# A minibinder at the C-terminal face of 5-hydroxyisourate hydrolase

A tyrosine just short of the C-terminus marks this site on bacterial 5-hydroxyisourate hydrolase, offering both an aromatic ring and a hydroxyl group. Nearby are strands bearing histidine, threonine and serine, and a loop with an exposed isoleucine. Every structure and every effect on binding described here comes from computation, not experiment.

Target sequence: MKTKNFFIVLMLAIASVSFAQEAKYQLSSHILDITKGEPAPNVKISLSKQDLKGKWTLIDEKITDANGRIPDFLKETKEGNHNGIYKLTYFTEPYFTKLNQTSFYPFIEVVFEIKDGKHYHVPITLSAFGYATYRGN

Starting binder, 75 residues: SSAIMAEIRAIFAAPVPERPARLAAFVAKHPNFNPNLLILLRQIVREGISLATIERSLEKLKDDFGDLLDDDDDQ

Computed backbone of the complex, before any changes:
Amino acid sequence: MKTKNFFIVLMLAIASVSFAQEAKYQLSSHILDITKGEPAPNVKISLSKQDLKGKWTLIDEKITDANGRIPDFLKETKEGNHNGIYKLTYFTEPYFTKLNQTSFYPFIEVVFEIKDGKHYHVPITLSAFGYATYRGN
Amino acid sequence: SSAIMAEIRAIFAAPVPERPARLAAFVAKHPNFNPNLLILLRQIVREGISLATIERSLEKLKDDFGDLLDDDDDQ
């Protein structure tokens, strides 16, 4: 069957089977530059947790790897859970400045809730004037 | 299914200005389509990205969608 890589990859994504295994870390993120089809490496991402009064406390801060990924937020422990409201802040402006582009966003914030012990993947697909986020793997 | 895939391919094979209307028709025809994939398709249509760039993007994103199709587990 002759198919383009796009439709083979999309078909595989639809038909993919999740492997049930315990993650060492409960939260991961990924940045893809959708206008180039390439990862955004060396981007700082901070993670904050909201307390009962609505204040944000910085928990962690890491830099995307060569594949635009941070796999290792929220190390799992046996002593508790990570349930709560979180914010990822993507410091994307320096990435665009390095490309000689002007972005609309000084940074991007994504707020979400962790409600169970399952793994959470919170990526963004990014352009200078727009982004999307979605529930990932 | 291969029929749904052919419909999606037709959207991105179309000229960039036609893609929004074609995606809207696709959504109307397939109201239960995977909502996470739909978010991505809407972004791709909005950005006016070449087919080659779309293919690179989806290759880099394949692991992001790996567990979205496990129909035995509610997320």

The binder's helix 3 starts out against target I34, T125 and Y134, and helix 4 runs past target L32, H30 and H121. Helix 1 and parts of helices 3 and 4 also meet the target's hydrophobic N-terminal stretch. Each candidate mutates the parent sequence, the best binder so far, and is compared with it.

## Helices 3 and 4 against the target

Swap in Q43L and K62L and the binder ends up much weaker in prediction. The model finds no reliable placement for it. In the parent, Q43 on helix 3 hydrogen-bonds to the side chain and backbone of target T125 while resting against target I34 and A132. K62 on helix 4 only grazes target V9. Leucine cannot make the glutamine's hydrogen bonds, so Q43L is the likelier cause, though the pair is not separated.

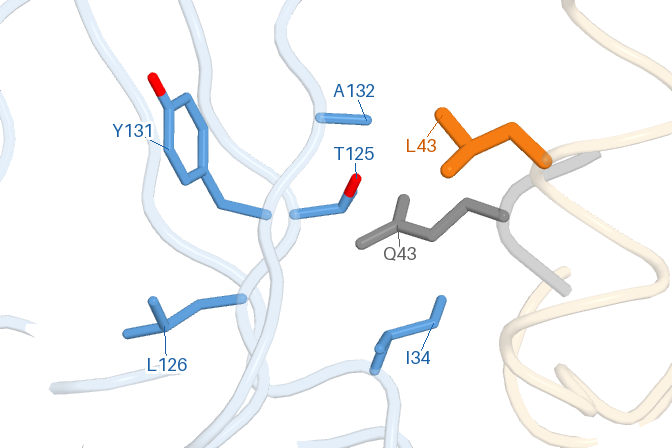
Q43L, laid onto the earlier pose near target I34, T125 and A132, with the old side chain gray, the new one orange and target residues blue. Only one of the repeated predictions is pictured each time, with dashes for its possible hydrogen bonds; the discussion ignores those that don't recur across predictions.

When A6R and I54V are introduced, predicted binding improves. Position 6 on helix 1 has no steady target contact before or after. I54 on helix 4 lay against target F6, a contact the shorter valine gives up, and the whole pose shifts. The binder may settle better with less reliance on the N-terminal stretch, but the local contacts do not explain the gain. Both mutations enter the parent sequence.

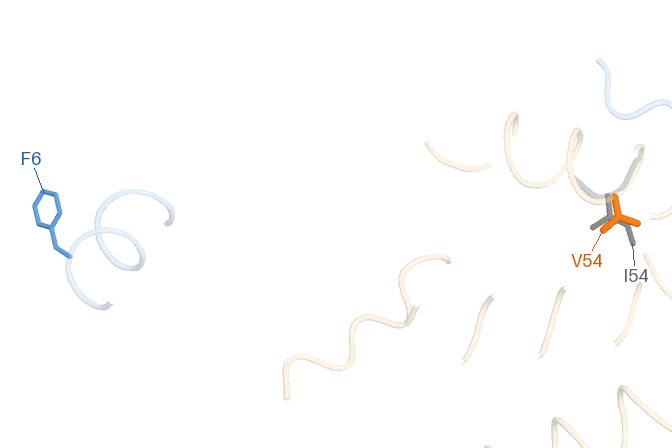
I54V beside target F6.

E47I with K60R is likely detrimental to binding, according to the model. E47 on helix 3 touches target I34 and hydrogen-bonds to target S127; isoleucine keeps I34 and reaches target T35, but loses the bond. On helix 4, arginine retains the lysine's contact with target L32, adding target P39 and a backbone hydrogen bond to target R69. Binder D64 trades its bond to target H30 for bonds to target Y134 and N137. Losing the polar partner for S127 may outweigh these additions, although the arginine could also be responsible. The parent stays.

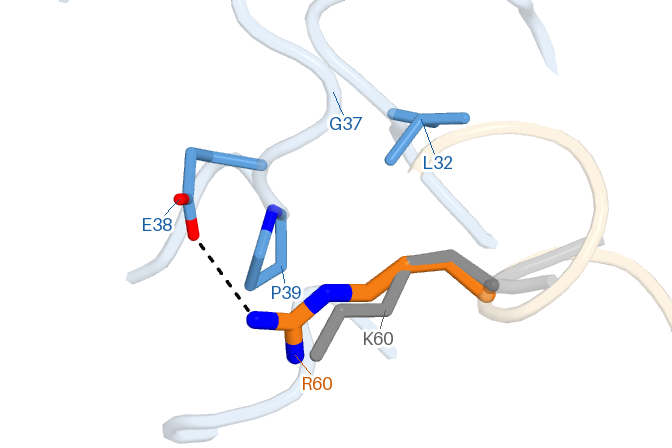
K60R near target L32, G37, E38 and P39.

E47M, T53D and L61P are evaluated together, and the computed call is strongly unfavorable. No dependable pose emerges. Methionine lacks the carboxylate that bonded to target S127, and aspartate puts a charge where T53 lay along target K36. Proline replaces a helix 4 leucine that covered target L32 and T125, and, having no backbone NH, may also break that helix. Any of these could contribute.

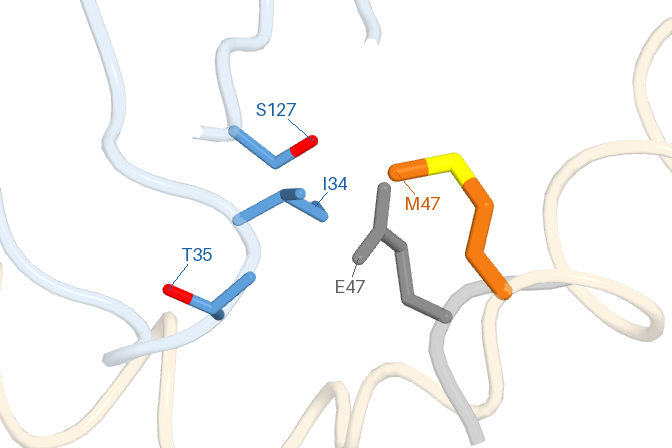
E47M, laid onto the earlier pose near target I34, T35 and S127.

Where E47V, D64T and F65R are made, predicted affinity falls sharply. The binder's position becomes uncertain. In the parent, D64 at the end of helix 4 hydrogen-bonds to target H30 and H121, forms a salt bridge with target R69, and pairs its backbone with that of target N137. Threonine offers no charge to this basic cluster. Arginine removes the F65 ring from target Y134, and valine cannot bond to target S127, so the loss has several plausible sources.

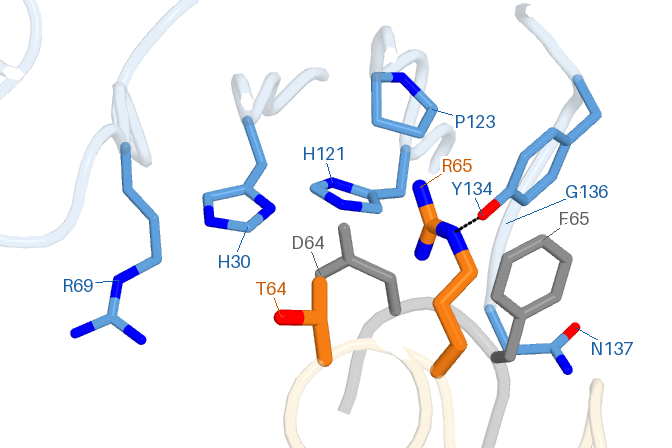
D64T and F65R among target H30, R69, H121, Y134 and N137.

## The edges of the interface

Relative to the parent sequence, V27A with K60R makes a poorer predicted binder. Position 27 on helix 2 stays clear of the target, while R60 again adds target P39 to the contact with L32. Arginine has now appeared in two weaker candidates, which suggests that it suits this spot poorly. The contacts do not show why, and the smaller alanine might instead loosen the binder's own fold.

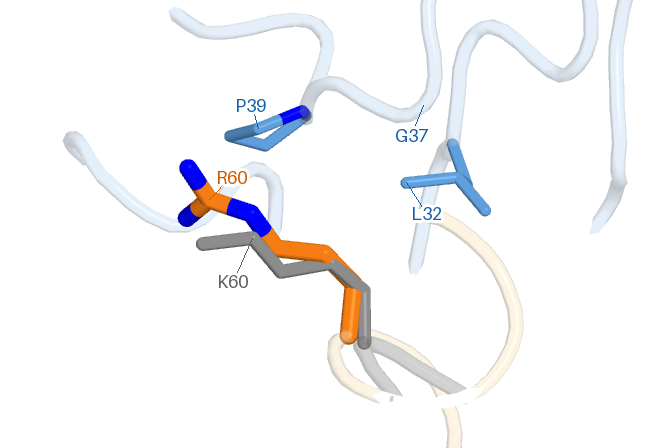
K60R next to target L32, G37 and P39.

Swap in V27E, E59R and D67E and the binder is expected to bind much like the parent. Positions 27 and 59 have no steady target contact, and loop residue 67 loses only a glancing touch on target N137. Binder D64 again switches its hydrogen bond from target H30 to Y134, here at no evident cost, so its exact partner seems flexible. These mutations are not kept.

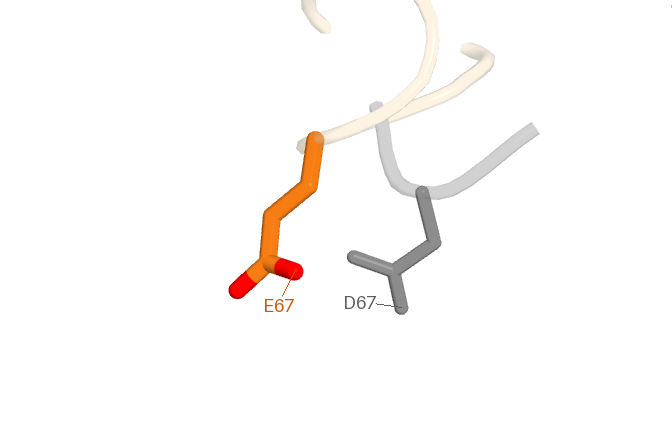
D67E, with no target residue close enough to be drawn.

## Around target I34, T125 and H121

When Q43T, E47Y and I49H are introduced, predicted binding declines steeply. The model cannot settle on a pose. Threonine is polar but probably too short to reproduce the bonds from Q43 to target T125. Tyrosine puts a bulky ring where E47 met target S127, and histidine makes the loop contact with target I34 and T35 more polar. Their separate effects remain unknown.

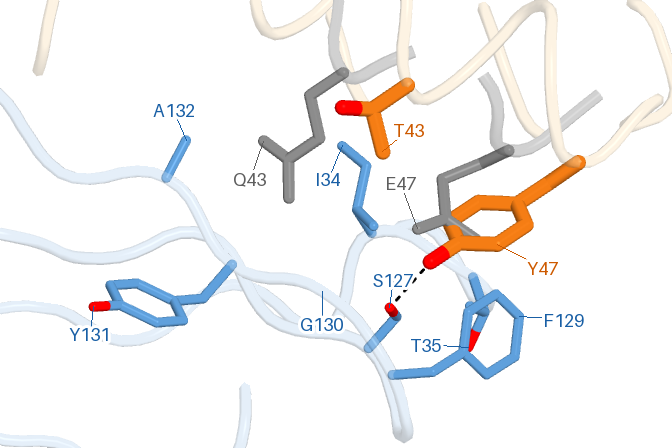
Q43T and E47Y near target I34, T35, S127 and A132.

N36V with D64L is likely very detrimental to binding in the model. On helix 3, valine keeps the asparagine's contact with target Y134. L64 lies against target H30, L32 and P123, but the aspartate's hydrogen bonds and salt bridge are gone. Elsewhere, binder S57 gains a bond to the backbone of target I34, while binder Q43, E47 and L61 each lose some packing. The likeliest reading is that nonpolar contact cannot replace the polar network at position 64.

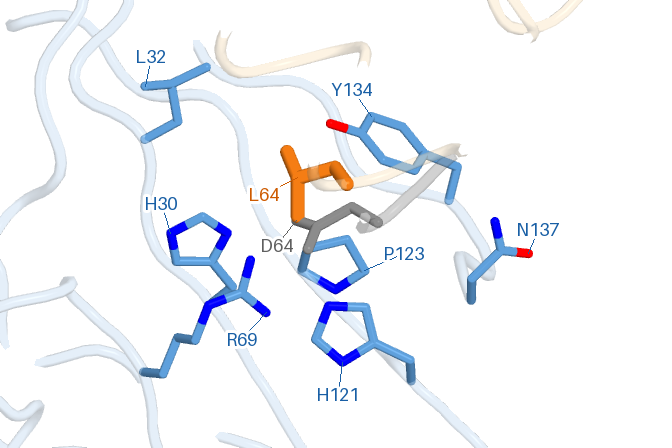
D64L among target H30, L32, R69, H121 and P123.

S57Q and F65L are evaluated next, and the computed call is strongly unfavorable. The complex has no trustworthy arrangement. S57 on helix 4 only brushes target L32, I34 and G37, yet a light contact can still mean little spare room, and glutamine may crowd the loop. Leucine also takes away the aromatic ring that met target Y134.

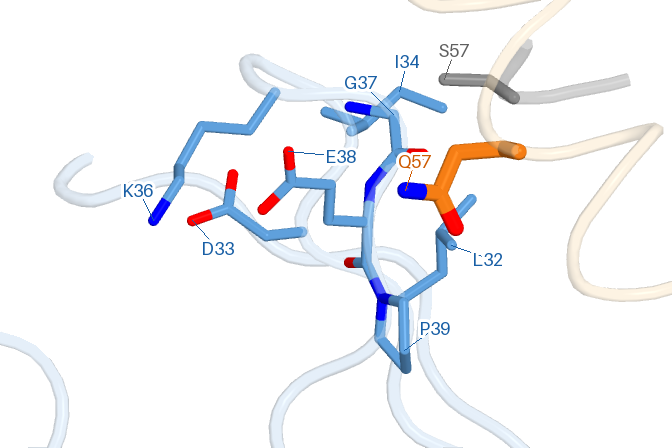
S57Q, laid onto the earlier pose beside target L32, I34 and G37.

Where I44K and S57N are made, modelled affinity drops a long way. Again the binder cannot be placed with confidence. Lysine brings a charge to the hydrophobic contact between helix 3 and target I34, and asparagine enlarges position 57. Both larger amides at 57 accompany large losses, consistent with a tight space, though neither is tested alone.

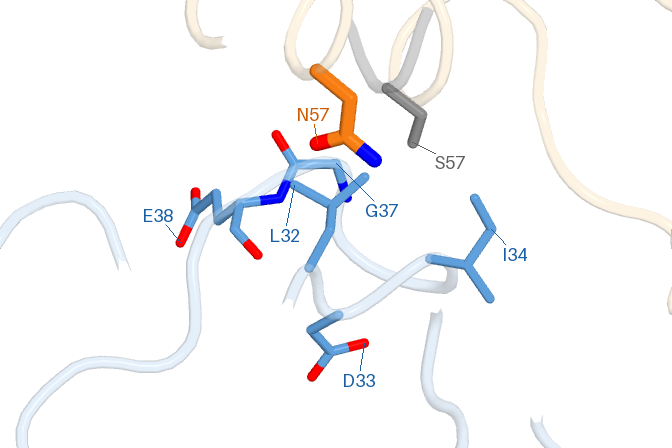
S57N, laid onto the earlier pose beside target L32, I34 and G37.

## From target L32 to the C-terminal tail

Relative to the parent sequence, L40V with K60H makes a better predicted binder. On helix 3, valine keeps the leucine's contact with target T125 and adds target Y134. H60 touches target L32 and P39. Binder D64 gains a backbone bond to target N137, while binder L61 leaves target T125. Arginine also reached P39, so that contact alone cannot explain the gain; a compact, less charged ring may fit better, or the valine may be responsible. Both mutations are carried forward.

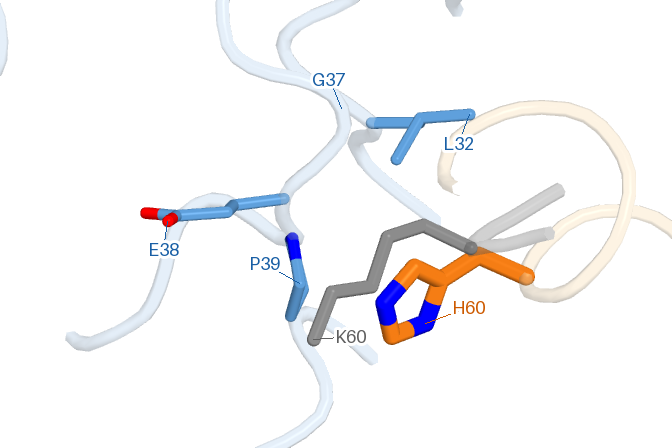
K60H against target L32 and P39.

Swap in D73N and D74T and predicted binding stays about level. Both positions lie in the binder's acidic tail and make no steady target contact in either form. Binder D64 loses a backbone bond to target N137 without apparent penalty. These tail charges seem to matter little, and the parent is unchanged.

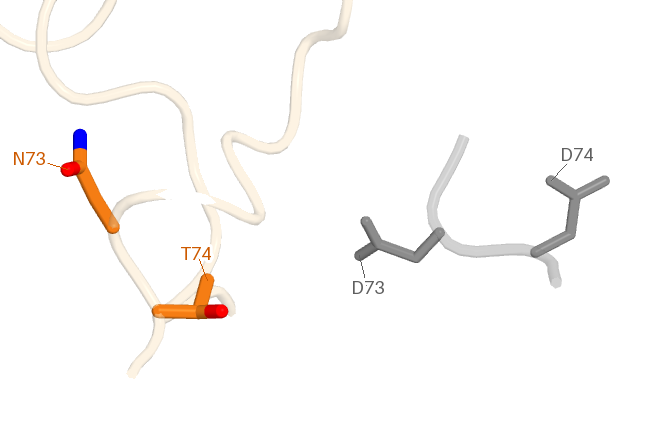
D73N and D74T, with the old binder laid onto the new pose and no target residue close enough to be drawn.

When F33V, I44M and E59R are introduced, computed binding improves. I44 now only skims target I34, whereas the longer, flexible methionine rests against it. Positions 33 and 59 remain off the interface. Binder I39 gains contact with target Y134 and binder L61 takes over target T125 from binder V40, while D64 loses a backbone bond to target N137. Better nonpolar cover of I34 is a plausible reason, but it is not isolated. All three mutations join the parent sequence.

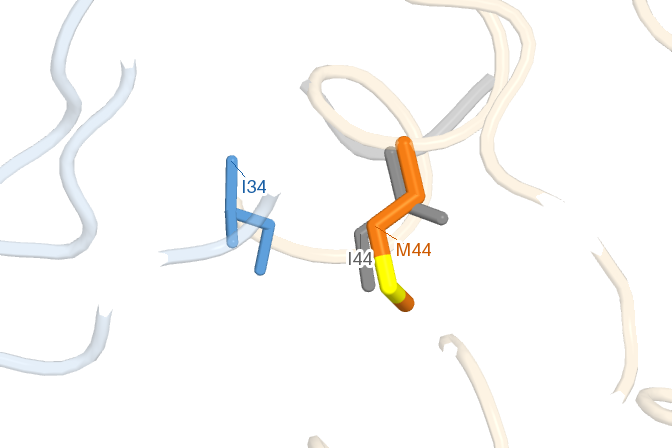
I44M against target I34.

V40S, H60D and D64S together are predicted to be highly detrimental to binding. S40 makes only faint contact with target T125 and Y134, where valine sat against the tyrosine. D60 keeps target L32 and bonds to target H30, but gives up target P39. S64 retains bonds to target H121 and the N137 backbone, yet loses the salt bridge with target R69 and the bond to Y134. Binder R56 also loses its salt bridge with target E38. Thinner packing and weaker charge pairing probably both count.

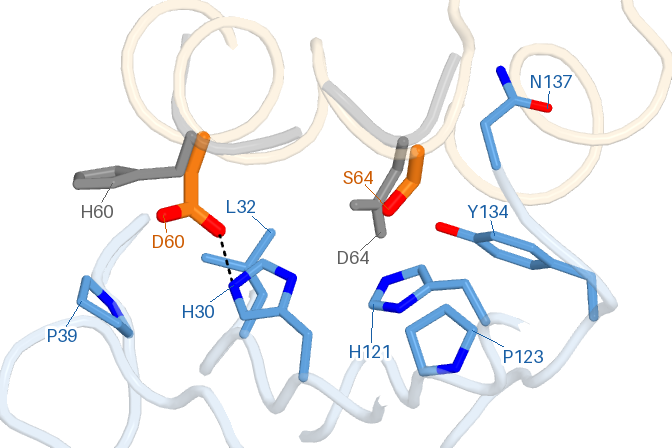
H60D and D64S near target H30, L32, P39, H121, Y134 and N137.

A21G and G66P are evaluated as a pair, and the computed call is favorable. Position 21 on helix 2 is away from the target, and loop position 66 merely grazes target N137 as either residue. Binder D64 gains hydrogen bonds with N137 but loses its salt bridge with target R69, so that bridge appears dispensable. Binder I39 and L61 lose their contacts with target Y134 and T125, respectively. Proline may stiffen the loop just after D64, though the contacts do not establish this. Both mutations are kept.

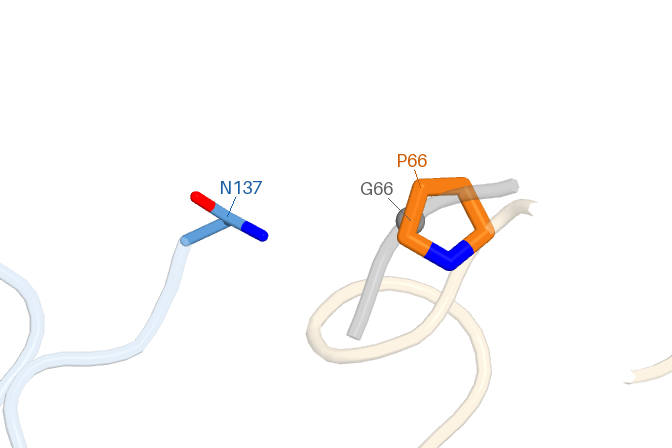
G66P beside target N137.

Where L68E and D70A are made, predicted affinity is preserved. Neither tail position holds a steady target contact before or after. Binder V40, I49 and T53 pick up contacts with target T125, I34 and T35, respectively, but these bring no clear benefit, and the parent stands.

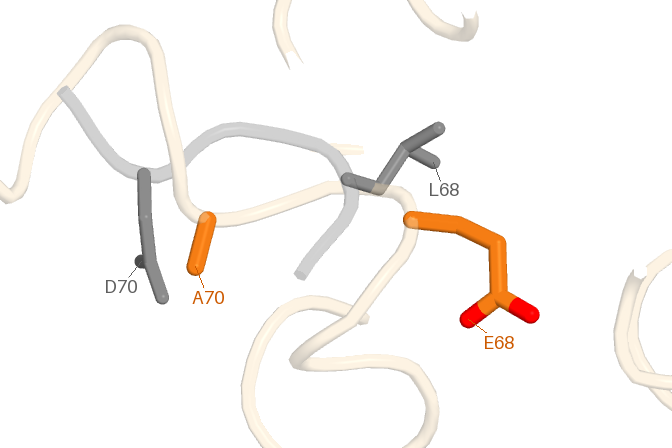
L68E and D70A, with no target residue close enough to be drawn.

## The whole interface

The best design carries A6R, A21G, F33V, L40V, I44M, I54V, E59R, K60H and G66P. It is predicted to bind far better than the start, with a confidently modelled interface that no longer involves the target's N-terminal stretch.

Final binder: SSAIMREIRAIFAAPVPERPGRLAAFVAKHPNVNPNLLIVLRQMVREGISLATVERSLRHLKDDFPDLLDDDDDQ

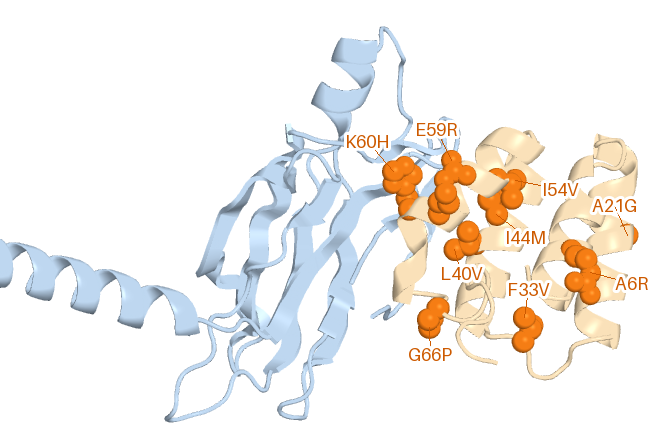
The final complex, with the target pale blue, the binder pale orange and side chains that differ from the start as orange spheres.

The predictions favor an interface carried by helices 3 and 4, with hydrogen bonds set among modest nonpolar contacts. The favored polar residues are glutamine at binder position 43 for target T125, glutamate at 47 for target S127, and aspartate at 64 for target Y134 and N137. Binder R56 adds a salt bridge to target E38 and a bond to the backbone of target K36.

Around these, the models favor methionine at 44 against target I34, histidine at 60 over target L32 and P39, and leucine at 61 on L32. Binder N36, V40 and F65 surround target Y134. Position 57 appears to need a small side chain and proline is accommodated at 66, while the tail positions tried tolerate changes of charge.

Because mutations come in groups, each preference is an inference. The predictions argue against replacing Q43, E47 or D64, enlarging S57, removing the ring at 65, putting lysine at 44 or arginine or aspartate at 60, and placing proline within helix 4.